Nanobody variants against LolA

The target was the outer membrane lipoprotein carrier protein LolA from Flavobacteriaceae.

Target sequence: MKNIIQTTFSIFIFLVICNSYGQKNYKFDKIVNNTFSTKYIPNQKHTNLFNTEDDSYHMQIYYSNDSLVSRIFDTKENIVHYFYIDKADSLKLKFIKTKSLKKFVKDYKFEFSEIKENKGSKEVIFKILNNRDKRIAKYKLKIKETEKKLFSIFKLSSLETLLFTEIIPSKNFLILKAKGINTNGKFVEYKLDSIEDINLNVELPE

Starting nanobody, numbered sequentially along its chain: QVQLQESGGGLVQAGGSLRLSCAASGNTSGIFFMGWYRQAPGKEREFVAAIIGRRLKFYADSVKGRFTISRDNAKNTVYLQMNSLKPEDTAVYYCASDNGSYWGQGTQVTVSS

Modelled complex:
């Protein structure tokens, strides 16, 4: 051990880091159901949980071989946590494992048009450009203006290749529908089916 | 705190139907899990059905196709529609919520042959 003052300071910093990692606490205030469609896989039902105050993480819930499972993606710590939904004697999320999540930041530019009204609906054109200013994706968005930053609900659920890439619209809105050509040149559709308030706290063991 | 109150139990002939209700009161905003368990005499409590939010539903194999869970958030109420009832469905039915933290008192369902 180094001298007591140096060692104590180093231990405090190290212990804080270890404790935060081993006792990570995730809070979710929204549960969202959406339908996502491609040409080859239409009508995919997605369920995701969000914290509207912290878009560095979100949870997916899905079926795997007749079991309900979930994953928490954490882009601040570059990790993913896996759970199953245990229903044997009570309804619980049971932790399985944590894996590293490879950080991959896209060198893209993002453009949002002005909001246009069309037949009582508010619309925005969303474009993704590469670093040479070539448009590589375009979406027609139907939106609802909001006080909170809710674009992340669409981004985190449906733009998964951009998980680590920050996208900041000039205005706050919720995406109700999206249609477009993605970065792979494929037509995709997104439809918000429901958004509900929840109060879920997930505390990991060590 | 959340309090759960079941209702709608009773005596019914085999092949009949019942609808159970679970009314939640107290701090009900943001309830995540709601579901039904049952316990027959001399047996362990078993899972019946659950709903997450309003749309994600799942069932025990023994009740799939016969039972339907639903949720009315405006009334803070979860329902279990039980059709094609069998004598082996006889049990006390319990409503449960939020990681097993809240349970109702139970409602008796008796299915006669």
């Amino acid at each position: 051990m180094k001298n007591i003052i140096q060692t104590t300071f180093s231990i405090f910093i190290f212990l804080v880091i270890c404790n935060s990692y081993g006792q990570k606490n995730y809070k979710f205030d929204k549960i969202v159901n959406n339908t996502f469609s491609t040409k080859y896989i239409p009508n995919q039902k997605h369920t995701n949980l969000f914290n509207t105050e912290d878009d560095s993480y979100h949870m997916q819930i899905y079926y795997s071989n007749d079991s309900l499972v979930s994953r928490i993606f954490d882009t601040k710590e570059n990790i993913v946590h896996y759970f199953y939904i245990d229903k044997a004697d009570s309804l619980k999320l049971k932790f399985i494992k944590t894996k590293s999540l490879k950080k991959f930041v896209k060198d893209y530019k993002f453009e949002f048009s002005e909001i246009k009204e069309n037949k009582g609906s508010k619309e925005v054109i969303f474009k993704i450009l590469n670093n040479r200013d070539k448009r590589i994706a375009k979406y027609k968005l139907k939106i609802k203006e909001t006080e909170k930053k809710l674009f992340s609900i669409f981004k985190l659920s449906s733009l998964e290749t951009l998980l680590f890439t920050e996208i900041i619209p000039s205005k706050n809105f919720l995406i109700l529908k999206a249609k477009g050509i993605n970065t792979n040149g494929k037509f995709v559709e997104y439809k918000l089916d429901s958004i509900e308030d929840i109060n879920l706290n997930v505390e990991l063991p060590e | 705190q959340v309090q759960l109150q079941e209702s709608g139990g009773g005596l019914v002939q085999a092949g009949g139907s019942l609808r159970l209700s679970c009314a939640a009161s107290g701090n009900t905003s943001g309830i995540f899990f709601m579901g039904w368990y049952r316990q027959a005499p001399g047996k362990e409590r078993e899972f019946v059905a659950a709903i997450i939010g309003r749309r994600l539903k799942f069932y025990a194999d023994s009740v799939k196709g016969r039972f339907t869970i639903s949720r009315d958030n405006a009334k803070n109420t979860v329902y279990l529609q039980m059709n094609s009832l069998k004598p082996e469905d006889t049990a006390v039915y319990y409503c449960a919520s939020d990681n097993g933290s809240y349970w109702g008192q139970g409602t008796q369902v008796t299915v006669s042959s």

Every structure and binding outcome here was computed, and none was measured.

1. Met34Ala, in the nanobody's CDR1, was a predicted loss for binding. Methionine and alanine both only grazed target Leu91, so direct contact did not explain the result. Elsewhere, the backbone of binder Lys57 lost its hydrogen bond to target Tyr63. The methionine may have supported the nanobody's own structure, and the starting design remained the parent.

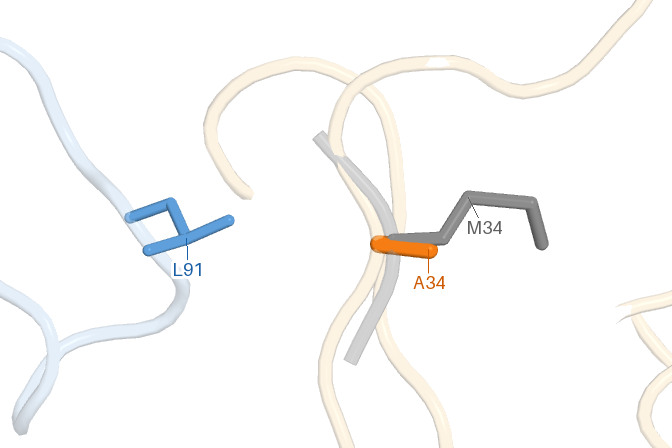
Met34Ala near target Leu91, with the old binder laid onto the new pose, the old side chain gray, the new one orange and target residues blue. These views use one predicted model apiece and draw its polar contacts as dashes; some don't hold up in repeat predictions, and the text doesn't count them.

2. I'd call Ala50Ile, in CDR2, neutral for predicted binding. Isoleucine rested against target Leu91, as alanine had, so the extra hydrophobic bulk fitted but found no new partner. Binder Phe33 reached target Leu93, while binder Gly30 lost its backbone hydrogen bond with target Asn199. The swap was not kept.

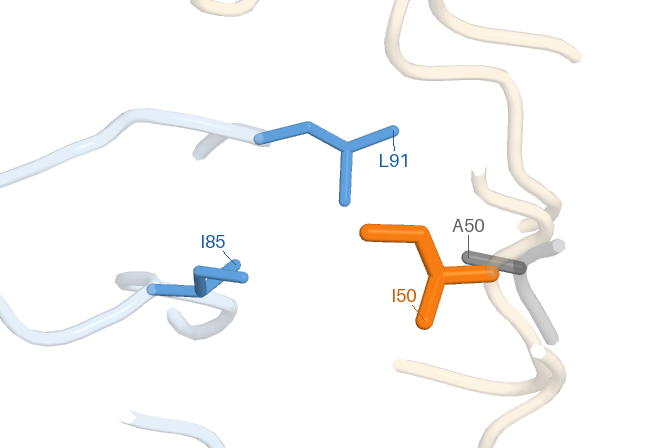
Ala50Ile beside target Ile85 and Leu91.

3. With Asn99Tyr in CDR3, modelled binding was weaker than for the parent. Asparagine had lain against target Lys92 and shared a main-chain hydrogen bond with Leu91. Tyrosine spread over target Leu91, Lys92 and Leu200 without that bond, and binder Phe33 left target Ile85. The large ring may have unsettled the neighboring fit, and the candidate was dropped.

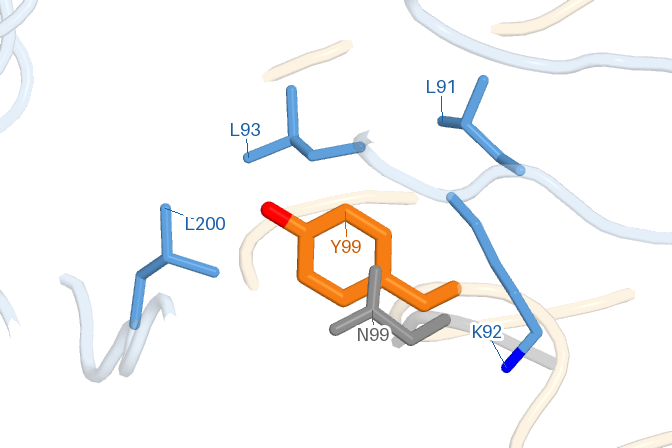
Asn99Tyr with target Leu91, Lys92, Leu93 and Leu200.

4. Gly100Gln, also in CDR3, was a large predicted loss for binding. Glycine had only brushed target Ser90 and Leu91. The candidate could not be placed reliably on the target, so its contacts offered no explanation. A long side chain may have lacked room or disturbed the loop. The parent stood.

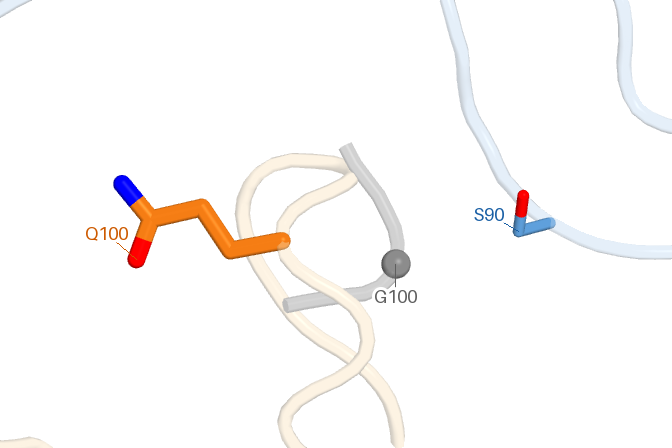
Gly100Gln near target Ser90, with the variant laid onto the parent's pose.

5. I'd call Arg54Ser, in CDR2, a winner for predicted binding. Arginine had leaned against target Glu196 and formed a salt bridge with it. Serine hydrogen-bonded to the same glutamate through both its hydroxyl and its backbone, and binder Ile52 gained contact with target Ile61. A short polar residue apparently held the acid more snugly than a long, flexible, charged one. This candidate became the parent.

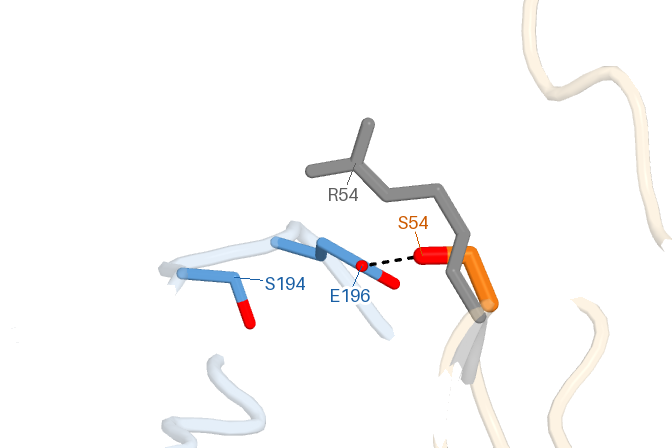
Arg54Ser beside target Ser194 and Glu196.

6. With Ser54Gly and Leu56Phe together in CDR2, computed binding was weaker than for the parent. Glycine gave up the hydrogen bonding to target Glu196 and found no lasting partner. Leucine had touched target Ile61, whereas phenylalanine also covered Thr47, Tyr63 and Leu68. Losing the polar anchor may have outweighed the wider contact, though the effects could not be separated. Neither swap was kept.

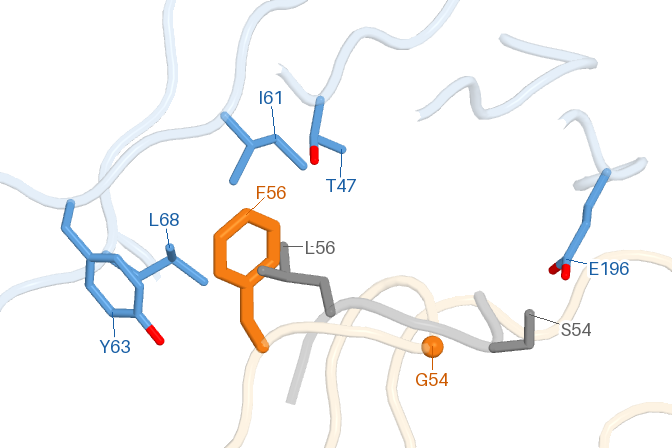
Ser54Gly and Leu56Phe with target Thr47, Ile61, Tyr63, Leu68 and Glu196.

7. Ser54His was a loss for modelled binding. Histidine lay against target Glu196 and still hydrogen-bonded to it, but the bond from the binder's backbone disappeared. Binder Ile52 left target Ile61, and binder Arg55 paired with target Asp193 while approaching the like-charged Lys45. The ring probably kept the loop from seating as it had with serine, which stayed.

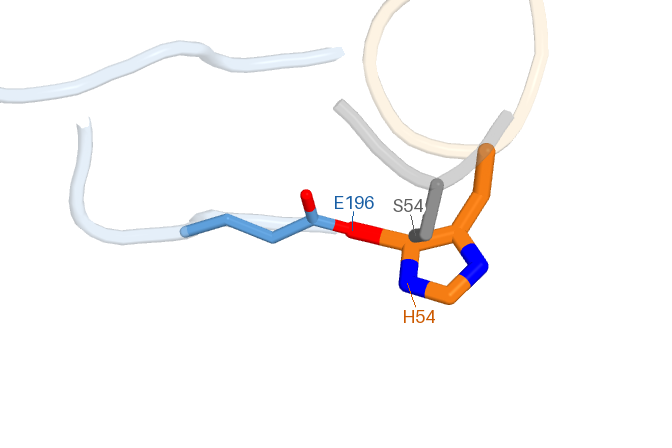
Ser54His next to target Glu196.

8. I'd call Phe32Leu, in CDR1, a loser for predicted binding. Phenylalanine had spanned a hydrophobic patch formed by target Leu49, Ile198 and Leu200. Leucine kept the latter two but fell short of Leu49, suggesting that a greasy side chain also needed enough reach to fill this site. The parent was unchanged.

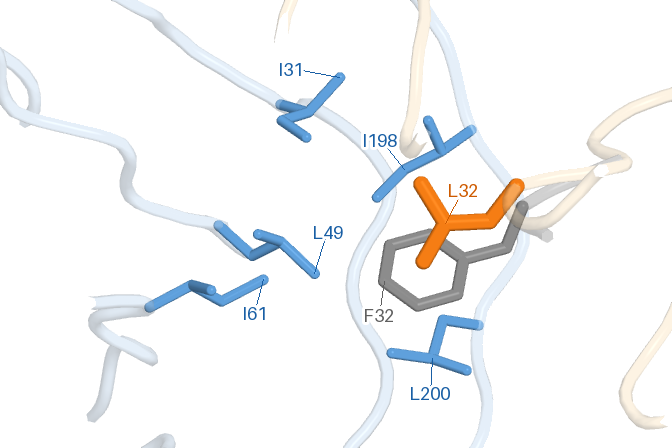
Phe32Leu among target Ile31, Leu49, Ile61, Ile198 and Leu200.

9. With Phe58Asp in CDR2, predicted binding was stronger than for the parent. Phenylalanine had rested on target Leu68, Ile85, Lys87 and Leu91. Aspartate kept the Leu68 contact and formed a salt bridge with Lys87. Binder Phe33, Tyr37 and Trp103 also gained contact with target Leu93, Leu91 and Ser90, respectively. Pairing with the lysine's charge seemed to be worth more than covering it with a ring. The candidate became the new parent.

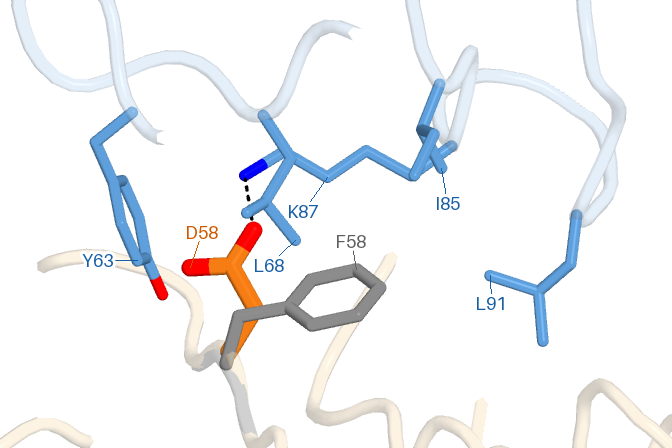
Phe58Asp with target Tyr63, Leu68, Ile85, Lys87 and Leu91.

10. Leu56Asn was a computed loss for binding. In this parent, leucine had nestled against target Thr47, Ile61 and Leu68. Asparagine traded those contacts for hydrogen bonds to target Asn33 and Thr47, and binder Phe33 drew away from target Lys92 and Leu93. The polar bonds probably failed to repay the lost hydrophobic burial, so leucine stayed.

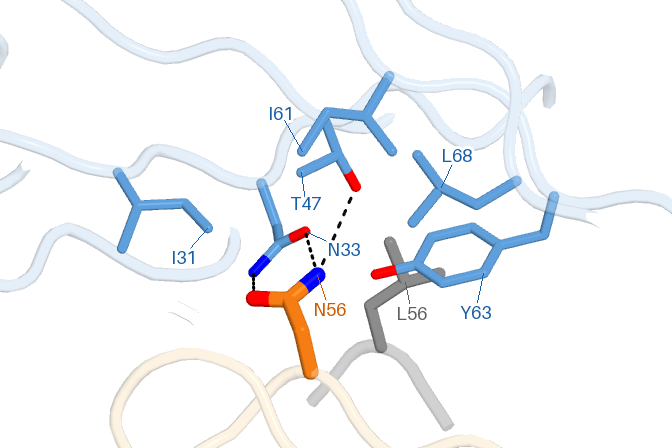
Leu56Asn among target Ile31, Asn33, Thr47, Ile61, Tyr63 and Leu68.

11. I'd call Gly100Ser neutral for modelled binding. Glycine's faint contact with target Ser90 and Leu91 gave way to a serine with no consistent target partner. Binder Asn73 gained a hydrogen bond to target Glu196, while binder Asn99 lost its backbone bond with target Leu91. Set beside the glutamine result, this suggested that the position tolerated a small side chain. The swap was not carried forward.

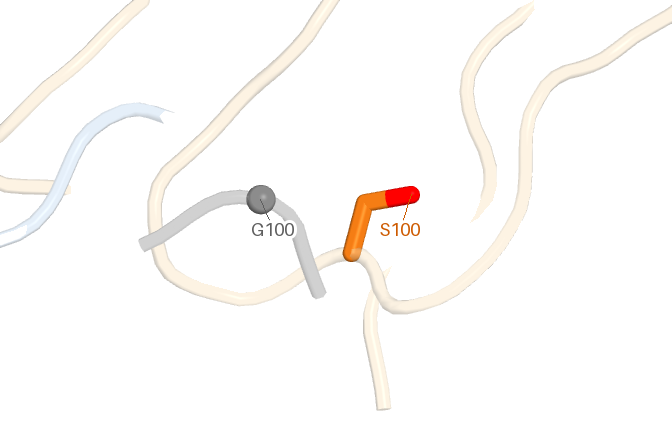
Gly100Ser, with the old binder laid onto the new pose and no target residue close enough to be drawn.

12. With Gly30Arg in CDR1 and Gly53Ser in CDR2, predicted binding was much weaker than for the parent. Arg30 lost glycine's backbone hydrogen bond with target Asn199 and only skimmed Leu200, Asn201 and Glu203. Ser53 lay loosely near target Ile31 and Asn33, where glycine had grazed Ile31 and Glu196. Next door, binder Ser54 lost its backbone bond to target Glu196. Either glycine might have allowed a loop shape that the interface needed, and both were retained.

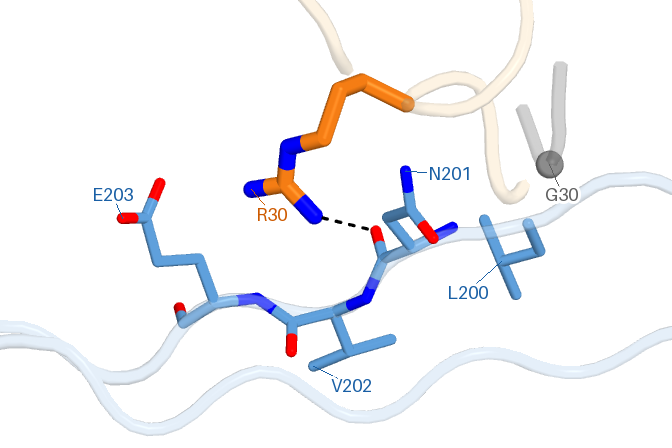
Gly30Arg near target Leu200, Asn201, Val202 and Glu203, with the old binder laid onto the new pose.

13. Gly30Tyr with Ala50Arg was a large loss for computed binding. Tyr30 lay against target Asp197 and Ile198 in place of the backbone bond with Asn199. Arg50 kept alanine's contact with target Leu91, hydrogen-bonded to the backbone of Ile85 and Asp86, and pressed against Lys87. Meanwhile, binder Phe32, Phe33 and Tyr37 lost contact with target Ile61, Leu93 and Lys87, respectively. Added bulk or a positive charge beside the lysine could have been responsible, but neither swap was tested alone. The candidate was dropped.

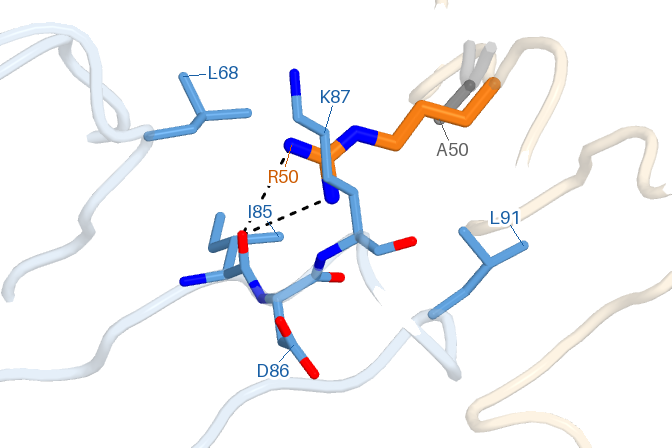
Ala50Arg with target Leu68, Ile85, Asp86, Lys87 and Leu91.

14. I'd call Phe33Met in CDR1 with Arg55Val in CDR2 a winner for predicted binding. Methionine kept the ring's contacts with target Ile85, Leu91 and Lys92, while Leu93 passed to binder Phe32. Valine stayed against target Asn33 but gave up arginine's contact with Ser194 and its hydrogen bond to the Asp193 backbone. Binder Ile52 regained target Ile61, and binder Asn99 lost its backbone bond with target Leu91. The slimmer side chains may have let the loops settle better, though the credit belonged to the pair. Both passed into the new parent.

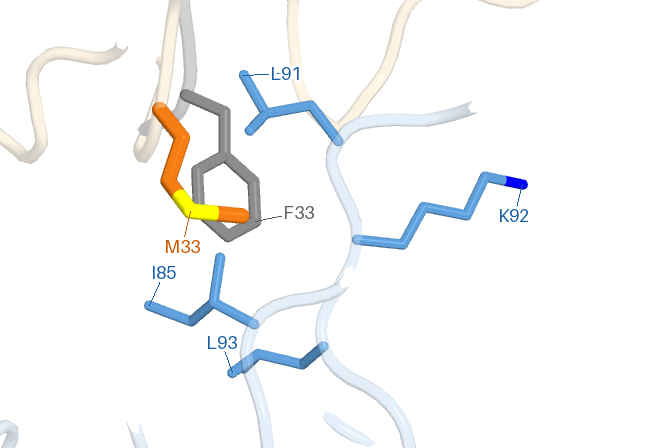
Phe33Met against target Ile85, Leu91, Lys92 and Leu93.

15. With Gly53Pro in place, modelled binding was much weaker than for the parent. Proline made firmer contact with target Ile31 than glycine had, but binder Ser54 lost its backbone hydrogen bond to target Glu196, and binder Asp58 lost a hydrogen bond to target Tyr63. The Ser54 bond had also vanished in the candidate carrying Gly53Ser, suggesting that glycine let the loop present its backbone to the glutamate. The swap was discarded.

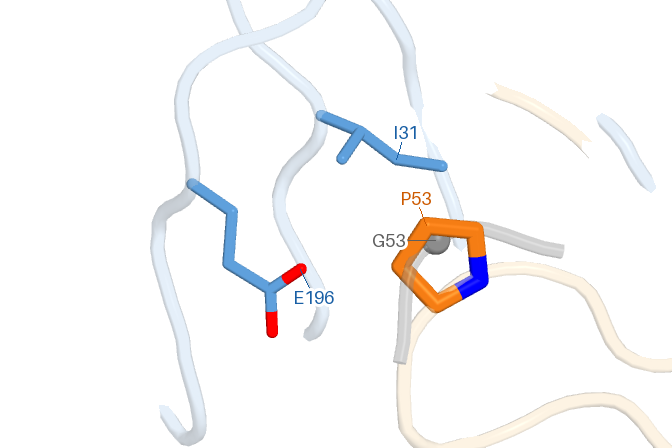
Gly53Pro near target Ile31 and Glu196.

16. Ser54Asp was a predicted loss for binding. Serine's hydrogen bonding to target Glu196 disappeared, leaving one negative charge close to another. Binder Asp58 also lost its bond to target Tyr63. Repulsion and the missing bonds probably outweighed new hydrophobic contacts with target Ile85 and Leu91, and the parent stood.

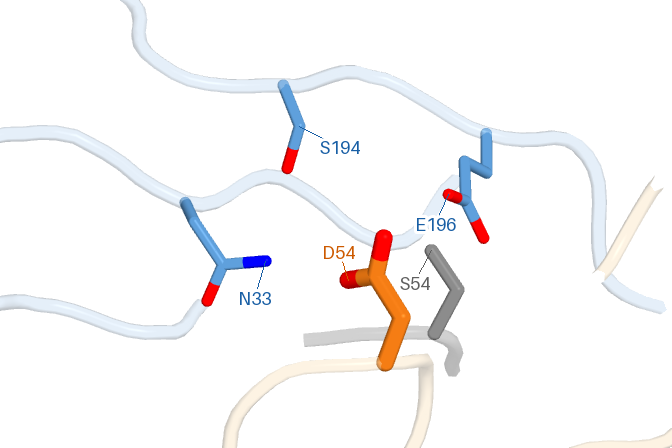
Ser54Asp with target Asn33, Ser194 and Glu196.

17. I'd call Phe32Ile with Met34Ile a loser for computed binding. Phe32 had reached target Leu49, Ile61, Leu93 and Leu200, whereas Ile32 touched only Ile198 and Leu200. Ile34, like methionine, merely brushed target Leu91. The backbone bond with target Asn199 shifted from binder Gly30 to Ser29. The retreat from the hydrophobic patch resembled that of Phe32Leu, although Met34Ile could also have contributed. Neither swap was kept.

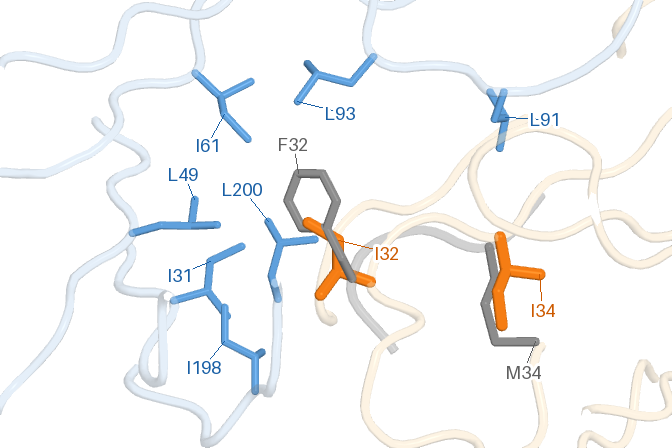
Phe32Ile and Met34Ile with target Ile31, Leu49, Ile61, Leu91, Leu93, Ile198 and Leu200.

18. With Gly53Ser and Leu56Phe together, predicted binding was much weaker than for the parent. Ser53 sat more firmly against target Ile31 than glycine had, and Phe56 added target Tyr63 and Leu68 to leucine's Thr47 and Ile61. However, binder Ser54 lost all hydrogen bonding to target Glu196, and binder Ile52 left target Ile61. This fitted the other replacements of Gly53, though Leu56Phe had also appeared in an earlier weaker pair and could not be cleared. The parent was retained.

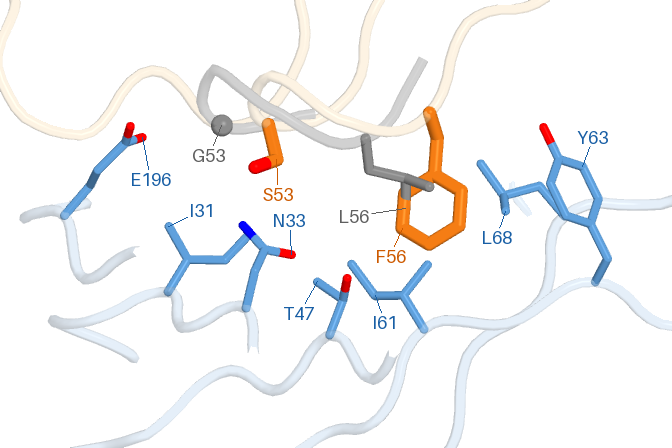
Gly53Ser and Leu56Phe with target Ile31, Asn33, Thr47, Ile61, Tyr63, Leu68 and Glu196.

The best design was candidate 14, which carried Phe33Met, Arg54Ser, Arg55Val and Phe58Asp. Its interface was modelled with confidence, and its predicted binding was far stronger than that of the starting nanobody.

Final sequence: QVQLQESGGGLVQAGGSLRLSCAASGNTSGIFMMGWYRQAPGKEREFVAAIIGSVLKDYADSVKGRFTISRDNAKNTVYLQMNSLKPEDTAVYYCASDNGSYWGQGTQVTVSS

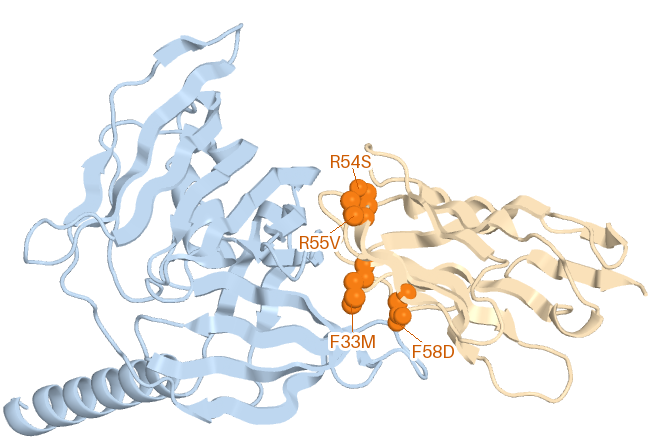
The final complex, with the target pale blue, the binder pale orange and the side chains that differ from the start shown as orange spheres.

Against this target, the predictions favored a hydrophobic center bordered by well-matched polar contacts. Binder position 32 did best with phenylalanine, whose ring spanned target Leu49, Ile61, Leu93 and Leu200. Binder Ile52 and Leu56 added nonpolar cover over target Ile61. Met33 on target Ile85, Leu91 and Lys92 and Val55 on target Asn33 were favored as a pair.

At the borders, the predictions favored a small, neutral hydrogen-bond donor, serine, at binder position 54 facing target Glu196, with glycine before it at 53. They also favored aspartate at 58, which paired with target Lys87 and, in the final design, hydrogen-bonded to Tyr63. Untested supporting contacts came from the binder framework, where Tyr37 bonded to the backbone of target Lys87 and Ser90 and Phe47 lay against Lys87, and from the backbone of binder Lys57, which bonded to target Tyr63.

The binder changes to avoid, on these predictions, were smaller aliphatic residues at 32, alanine at 34, proline at 53, a bulky or acidic residue at 54, a polar one at 56, tyrosine at 99 and a long side chain at 100. Keeping Gly30, whose backbone bonded with target Asn199, and avoiding serine at 53, arginine at 50 and phenylalanine at 56 also looked safer, although that evidence came only from paired swaps. Wider contact alone was a poor guide, since several larger side chains touched more of the target in candidates predicted to bind less well.